An aspartate on a helix, directly followed by two arginines, marked the site addressed on the ribbon-helix-helix CopG domain-containing protein of an unclassified Streptomyces. The binder was an antibody Fv, its VH and VL each numbered sequentially along the chain. All structures were computed, and effects on binding were judged from the modelled interface, without experimental measurement.

The target sequence was: MPAVPRGRRAQALVQLNTRVLPLLDELVAVVGDRRGMSKRDVVEHALREAYPAEYEALLARERARERAS

The starting design was: VH: EVQLVESGGGLVQPGGSLRLSCAASGFTFIGYTMHWVRQAPGKGLEWVARINVKYGYTNYADSVKGRFTISADTSKNTAYLQMNSLRAEDTAVYYCARSKSRGFKRELDYWGQGTLVTVSS VL: DIQMTQSPSSLSASVGDRVTITCRASQDIDNKLAWYQQKPGKAPKLLIYSASTLQSGVPSRFSGSGSGTDFTLTISSLQPEDFATYYCQQAYRYPLTFGQGTKVEIK

Structure prediction before any mutation:
Amino acid sequence: MPAVPRGRRAQALVQLNTRVLPLLDELVAVVGDRRGMSKRDVVEHALREAYPAEYEALLARERARERAS
Amino acid sequence: EVQLVESGGGLVQPGGSLRLSCAASGFTFIGYTMHWVRQAPGKGLEWVARINVKYGYTNYADSVKGRFTISADTSKNTAYLQMNSLRAEDTAVYYCARSKSRGFKRELDYWGQGTLVTVSS
Amino acid sequence: DIQMTQSPSSLSASVGDRVTITCRASQDIDNKLAWYQQKPGKAPKLLIYSASTLQSGVPSRFSGSGSGTDFTLTISSLQPEDFATYYCQQAYRYPLTFGQGTKVEIK
């Protein structure tokens, strides 16, 4: 069964680099520990909650690209 | 210098209860998350539960949710695992271990020697 | 939950051999991977954390590499005291999970 192995890993990740207020850095750490989440989980969840329309539009654009290829 | 000493293991019938203790010394207890990890005879390691000592945040493996409760007493530098409704598949050596509470780093950098729990009719 | 798969389950090697053990995570865990050594009747001991950082007191013949989903533990020249079982563990999110272990035996 010779299908080319498709990696099961997540999409390639990139770094978001910026500096934030110390209280917000602490908030990320506290939420991560309280909820058992990774730093990535906390950030991605917060972004999806804050900007759902923009996120959905980007998803739709990605789906259109995948169908055209 | 760092010591974690488990106690409270023994033989118990199915449906019974036990409380395990993990006495800690040689480090600032409140700065750590305490964990229980178990190993059935001849088997691998299975993470069971954790508690952030400072804030009391907990997580449990699905296999023990509702039956086991982890706690910590900072006045005694001791973590506990209350195990209720015990089953044969809970038979294992139970280790306590620690991780630093900050930094999103959850490796277990020190382990106790373990205490054996046998659940058998 | 993140599943960790180790390969091989066991291996036989001679003193002086180079030994390689692999660990695959079911999803990207960044570099949040730890390796442990366990000898019979004893507690596990942390060898490597953050995929490649050697714990204090661990001999330099041990090394780790990888990120994302694929990780490797290497023992560059196996010593008699290295015959043990090795476990990987993701340190990324709760619940914490371990690989099934790799037993390294004398040939």

That aspartate, Asp33, lay near the end of its helix, after which a short loop, Gly36 to Ser38, led into another helix bearing Lys39, Arg40 and Asp41. In the starting design, VH Arg50 formed a salt bridge with Asp33 and VH Asn52 hydrogen-bonded to it, while VH Arg106 bonded to the backbone of Gly32 and Met37. Residues given below without VH or VL belong to the target. Each variant was built on the running best, initially the starting design, and compared with it.

The first variant combined VH Tyr57Arg with VL Tyr92Leu. The CDR-H2 tyrosine had rested against Asp33 and Arg34, and the CDR-L3 tyrosine had lain on and hydrogen-bonded to Ser38. The modelled interface deteriorated sharply, and no reliable pose was obtained. Removing both rings and placing a positive charge near Arg34 were plausible causes, but could not be separated.

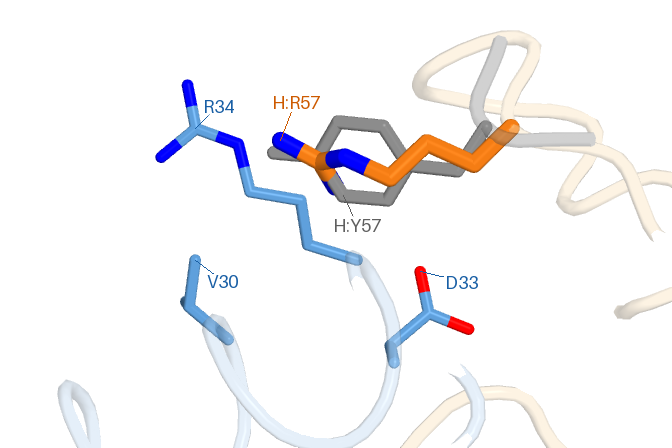
VH Tyr57Arg beside Val30, Asp33 and Arg34, with the old side chain in gray, the new one in orange and target residues in blue. These views use one predicted model apiece and draw its polar contacts as dashes; a bond that most other predictions lack is treated as absent in the text.

VH Phe104Gln altered the CDR-H3 residue that nestled among Val28, Ala29, Gly32, Ser38 and Lys39. It was predicted to be very harmful, leaving the Fv without a dependable placement. A flexible, polar amide was probably a poor substitute for a flat hydrophobic ring in this recess between the helices.

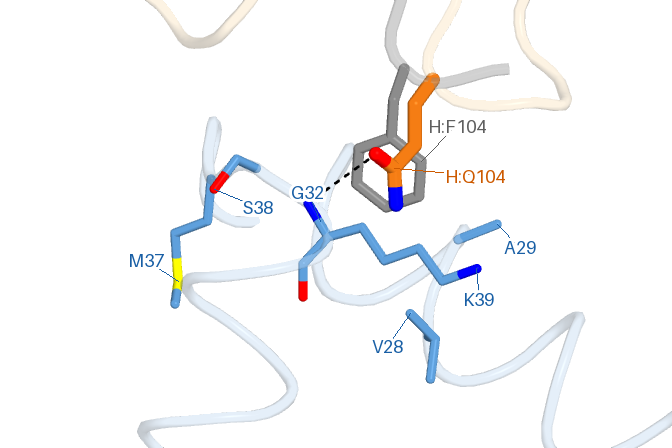
VH Phe104Gln among Val28, Ala29, Gly32, Ser38 and Lys39.

VL Arg93Asn replaced the CDR-L3 arginine that formed a salt bridge with Asp41. This variant was expected to be a weaker binder. The asparagine lay against Met37, but a short, neutral side chain could not reproduce the charge pair, which likely explained the loss.

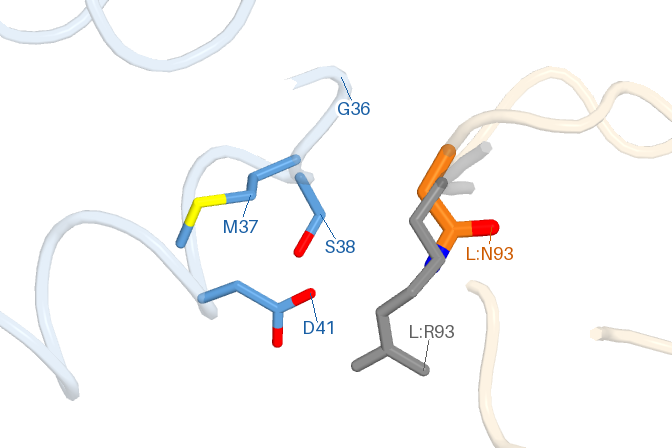
VL Arg93Asn near Met37 and Asp41.

VL Tyr92Arg and VL Arg93Ile together changed the neighbours that contacted Ser38 and Asp41. The modelled interaction became much weaker, and the arrangement of the complex was uncertain. An arginine one position earlier evidently did not rescue the pair, and it may have been repelled by nearby Arg40.

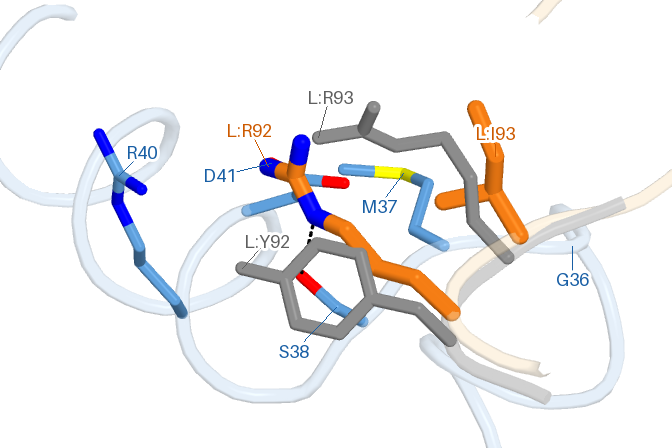
VL Tyr92Arg and VL Arg93Ile near Ser38, Arg40 and Asp41.

VH Tyr57Asn, at the contact with Asp33 and Arg34, was paired with VL Tyr94Val, whose tyrosine touched Gly36 and shared a backbone hydrogen bond with it. The pair was expected to reduce affinity. The valine preserved the Gly36 contacts, whereas the asparagine reached only Arg34. VL Tyr92 also lost its bond to Ser38, and VL Arg93 came close to the like-charged Arg40. Reduced coverage of the helix may have contributed, although neither mutation was isolated.

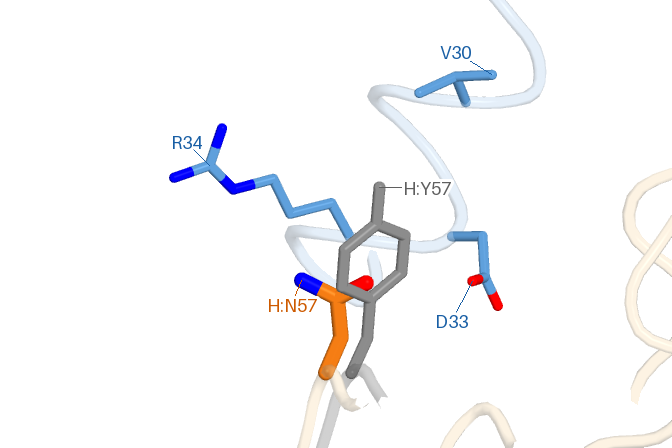
VH Tyr57Asn beside Val30, Asp33 and Arg34.

VL Asp28Asn neutralised a CDR-L1 residue that leaned on Leu13. The mutation was predicted to be harmless but brought no clear gain, and it was not retained. The similarly shaped asparagine kept the contact, suggesting that the charge mattered little in this pose.

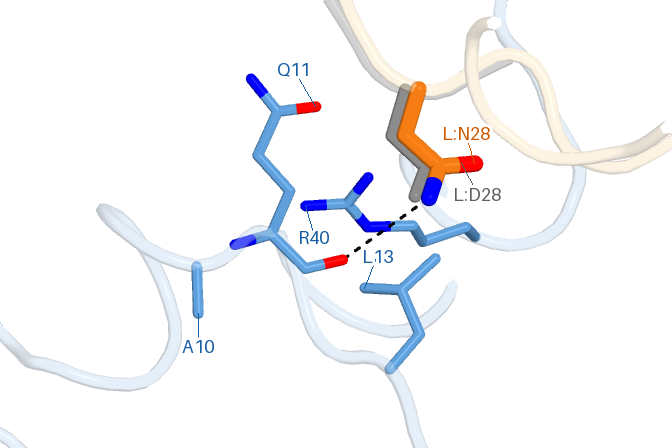
VL Asp28Asn near Leu13 and Arg40.

VH Ser101Arg enlarged a CDR-H3 residue that only grazed Asp33, while VL Arg93Leu removed the partner of Asp41. A large drop in affinity was predicted, and the model could not settle on a pose. The lost salt bridge was a likely contributor, and another arginine may have crowded an aspartate already engaged by CDR-H2.

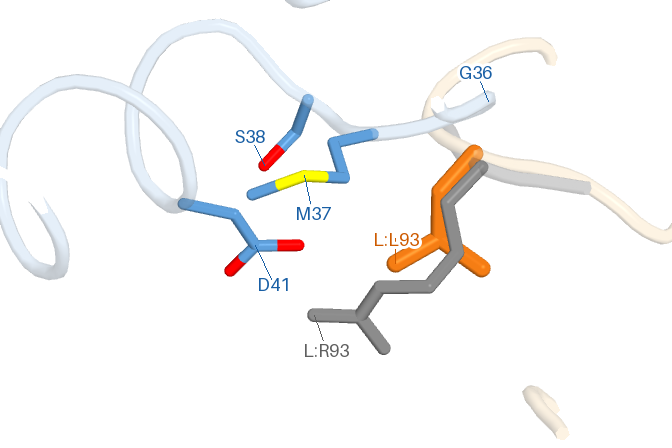
VL Arg93Leu near Met37 and Asp41.

VL Tyr92His and VL Arg93His placed imidazole rings at the contacts with Ser38 and Asp41. The modelled interface deteriorated severely, with no trustworthy binding geometry. Histidine is shorter than arginine and mostly uncharged at neutral pH, so it probably served Asp41 poorly, though the share of each mutation was unknown.

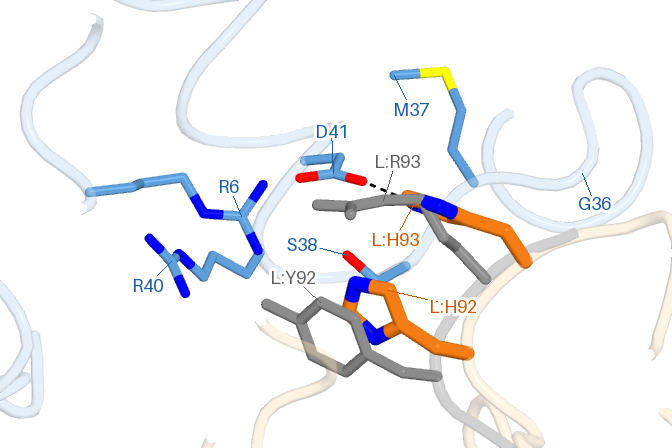
VL Tyr92His and VL Arg93His near Ser38, Arg40 and Asp41.

VL Arg93Gly and VL Tyr94Ile changed the residues facing Asp41 and Gly36, respectively. The variant was expected to be a far weaker binder and could not be positioned reliably. A glycine next to a branched residue may have reshaped CDR-L3, in addition to removing its positive charge.

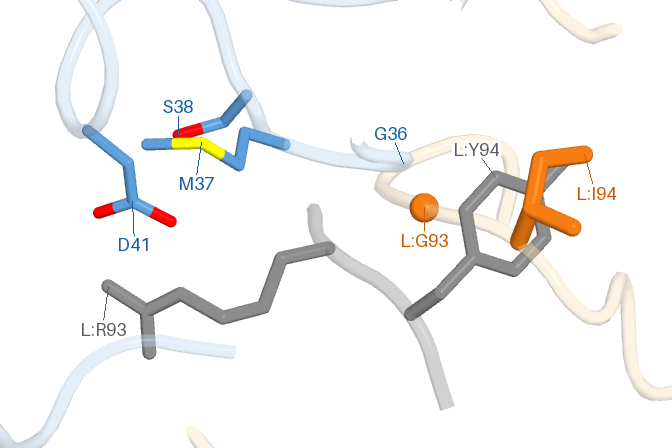
VL Arg93Gly and VL Tyr94Ile near Gly36 and Asp41.

VL Tyr92Phe removed the hydroxyl from the ring on Ser38, and VL Arg93Leu again replaced the arginine paired with Asp41. Together they were predicted to be highly harmful, and no credible pose emerged. Both side chains had lost their polar groups, so the result did not show whether the hydroxyl mattered in itself.

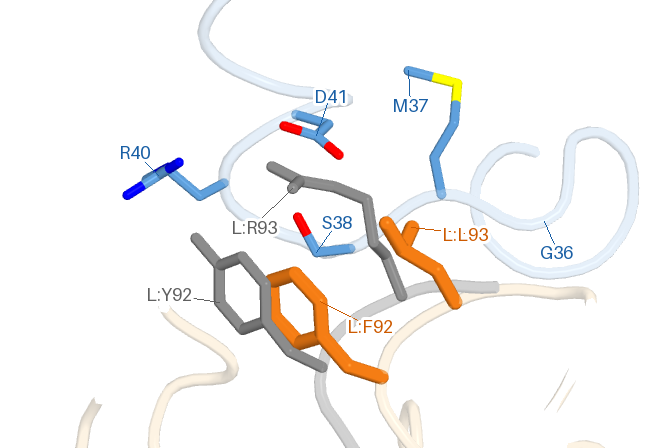
VL Tyr92Phe and VL Arg93Leu near Ser38, Arg40 and Asp41.

VL Arg93Gly was then examined alone, deleting the side chain that reached Asp41. The modelled interaction weakened greatly, again without a well-defined complex. This mutation was therefore sufficient for a loss like that seen alongside VL Tyr94Ile. Glycine fared worse than asparagine, perhaps because it loosened the loop and offered nothing to Met37.

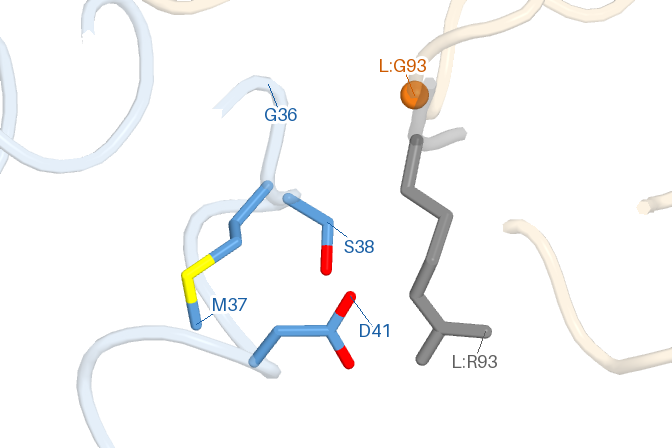
VL Arg93Gly near Met37 and Asp41.

VH Phe104Val shrank the residue seated between the helices, and VL Asp28Gly removed the side chain against Leu13. The combination was expected to reduce affinity drastically, and its placement remained unresolved. Valine is hydrophobic but probably too short to span the recess from Val28 to Lys39, although the glycine could also have contributed.

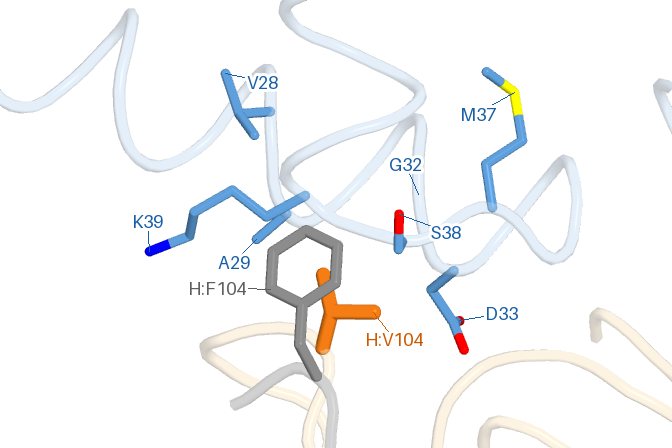
VH Phe104Val among Val28, Ala29, Gly32, Ser38 and Lys39.

VH Ser101Gly, at the marginal contact with Asp33, accompanied VL Arg93Tyr, at the salt bridge with Asp41. The modelled interface deteriorated, though a pose was retained. The glycine still brushed Asp33, and the tyrosine lay on Met37. As with asparagine, contact with the methionine apparently could not make up for the missing charge.

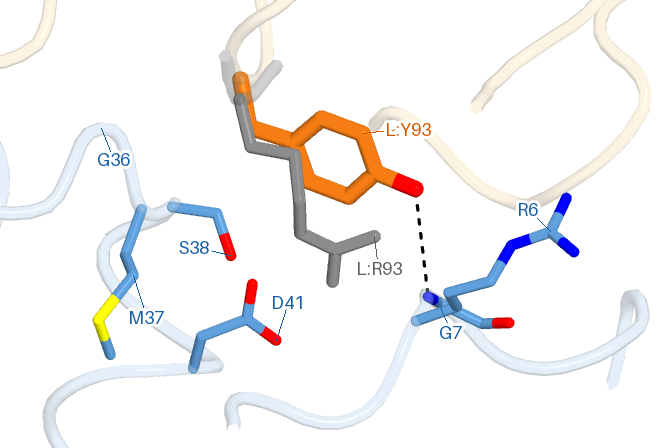
VL Arg93Tyr near Met37 and Asp41.

VH Asn59His changed a CDR-H2 residue that had only fleeting contact with Gly36. It was predicted to be helpful, and the variant became the running best. The histidine lay against Arg35 and hydrogen-bonded to its backbone. The larger ring probably bridged a gap that the asparagine had left, adding surface and a polar contact together.

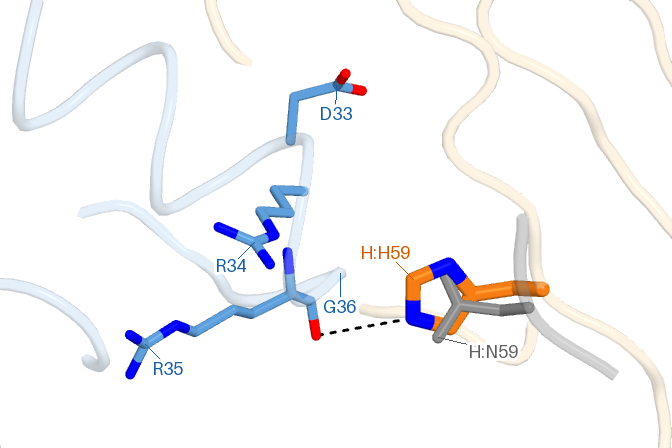
VH Asn59His beside Arg34, Arg35 and Gly36.

On this background, VH Tyr57Trp enlarged the ring over Asp33 and Arg34, and VL Tyr92Phe removed the hydroxyl from the residue bonded to Ser38. The modelled interaction became stronger, and both mutations were carried into the new running best. The tryptophan kept the earlier contacts and extended to Val30. The phenylalanine gave up the hydrogen bond but lay against both Ser38 and Arg40. In CDR-L1, VL Asp28 and VL Asp30 gained salt bridges with Arg40, the former also making a backbone hydrogen bond with it. Broader aromatic coverage and these charge pairs probably accounted for the gain, which could not be assigned to either mutation. The earlier loss with VL Tyr92Phe now seemed more likely to have arisen from its companion, VL Arg93Leu.

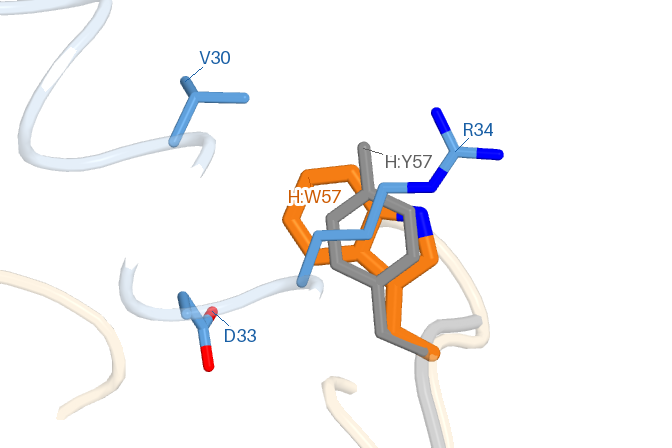
VH Tyr57Trp beside Val30, Asp33 and Arg34.

VH Trp57Leu replaced the indole spanning Val30, Asp33 and Arg34, while VL Tyr94Asn altered the residue on Gly36. This variant was expected to be a much weaker binder, and it yielded no convincing pose. Every non-aromatic replacement at VH position 57 had thus accompanied a loss, consistent with a need for a broad ring, although each came with a second mutation.

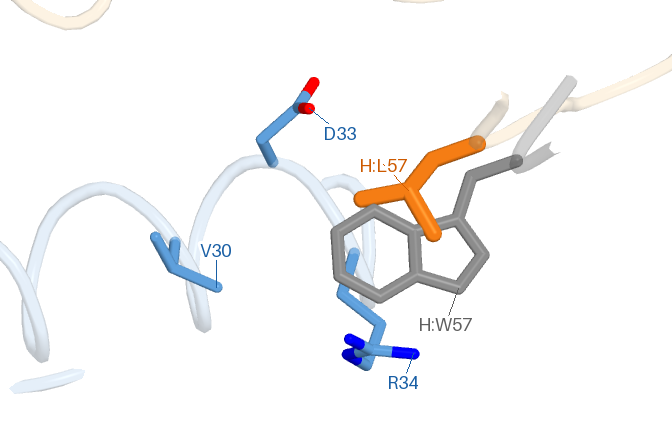
VH Trp57Leu beside Val30, Asp33 and Arg34.

VL Tyr94Lys alone put a flexible, charged side chain on the residue that touched Gly36 and bonded to its backbone. Affinity was predicted to fall. Both Gly36 contacts survived, but VL Arg93 lost a contact with Met37 that it made in the running best. The tyrosine may have helped to hold CDR-L3 in position, a role that the backbone bond alone would not reveal.

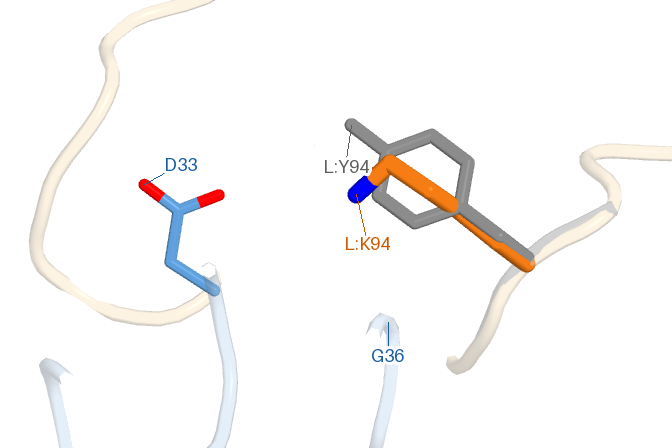
VL Tyr94Lys near Asp33 and Gly36.

VL Ile29Trp enlarged a CDR-L1 residue that scarcely reached Arg40. The modelled interface deteriorated markedly. The tryptophan met Ala12 and Leu13, but VL Asp30 lost its salt bridge with Arg40 and VL Arg93 its contact with Met37. Since this position usually supports CDR-L1 from within, the bulky ring probably displaced the loop at a cost that its new contacts did not repay.

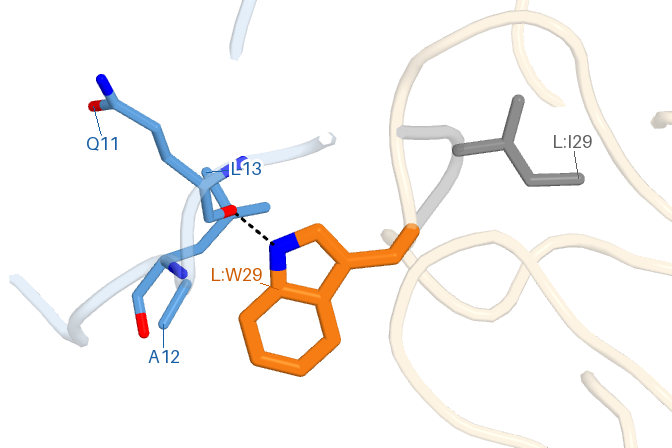
VL Ile29Trp near Gln11, Ala12 and Leu13, with the old binder superimposed on the new pose.

The best design overall therefore carried VH Tyr57Trp, VH Asn59His and VL Tyr92Phe. It was expected to be a far stronger binder than the starting design, although its interface was predicted with only moderate confidence.

Its sequence was: VH: EVQLVESGGGLVQPGGSLRLSCAASGFTFIGYTMHWVRQAPGKGLEWVARINVKYGWTHYADSVKGRFTISADTSKNTAYLQMNSLRAEDTAVYYCARSKSRGFKRELDYWGQGTLVTVSS VL: DIQMTQSPSSLSASVGDRVTITCRASQDIDNKLAWYQQKPGKAPKLLIYSASTLQSGVPSRFSGSGSGTDFTLTISSLQPEDFATYYCQQAFRYPLTFGQGTKVEIK

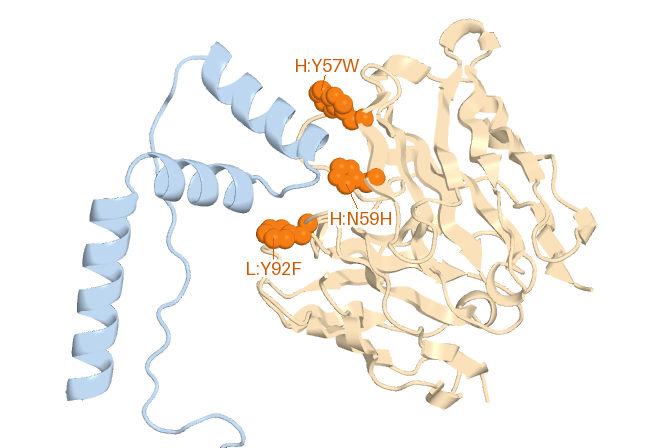
The final complex, with the target in pale blue, the binder in pale orange and side chains that differ from the start as orange spheres.

Taken together, the predictions favoured aromatic rings along the helix ending at Arg35: phenylalanine at VH 104 in the recess by Val28 and Ala29, tryptophan at VH 57 across Val30, Asp33 and Arg34, and histidine at VH 59 against Arg35. On the adjoining loop they favoured tyrosine at VL 94 over Gly36, and a ring at VL 92 by Ser38 and Arg40, where the hydroxyl appeared dispensable.

Complementary charges completed the preferred interface. Arginine at VL 93, facing Asp41, was the best supported, since every variant lacking it fared worse. Aspartates at VL 28 and 30 paired with Arg40, though their charges were not tested once those pairs had formed. VH Arg50 and VH Asn52 on Asp33, and VH Arg106 on the backbone of Gly32 and Met37, were present in both the starting and final designs but were never varied. The predictions argued against non-aromatic residues at VH 104 and probably VH 57, against lysine at VL 94, against a bulky ring at VL 29, and against giving up a salt bridge in exchange for nonpolar contact.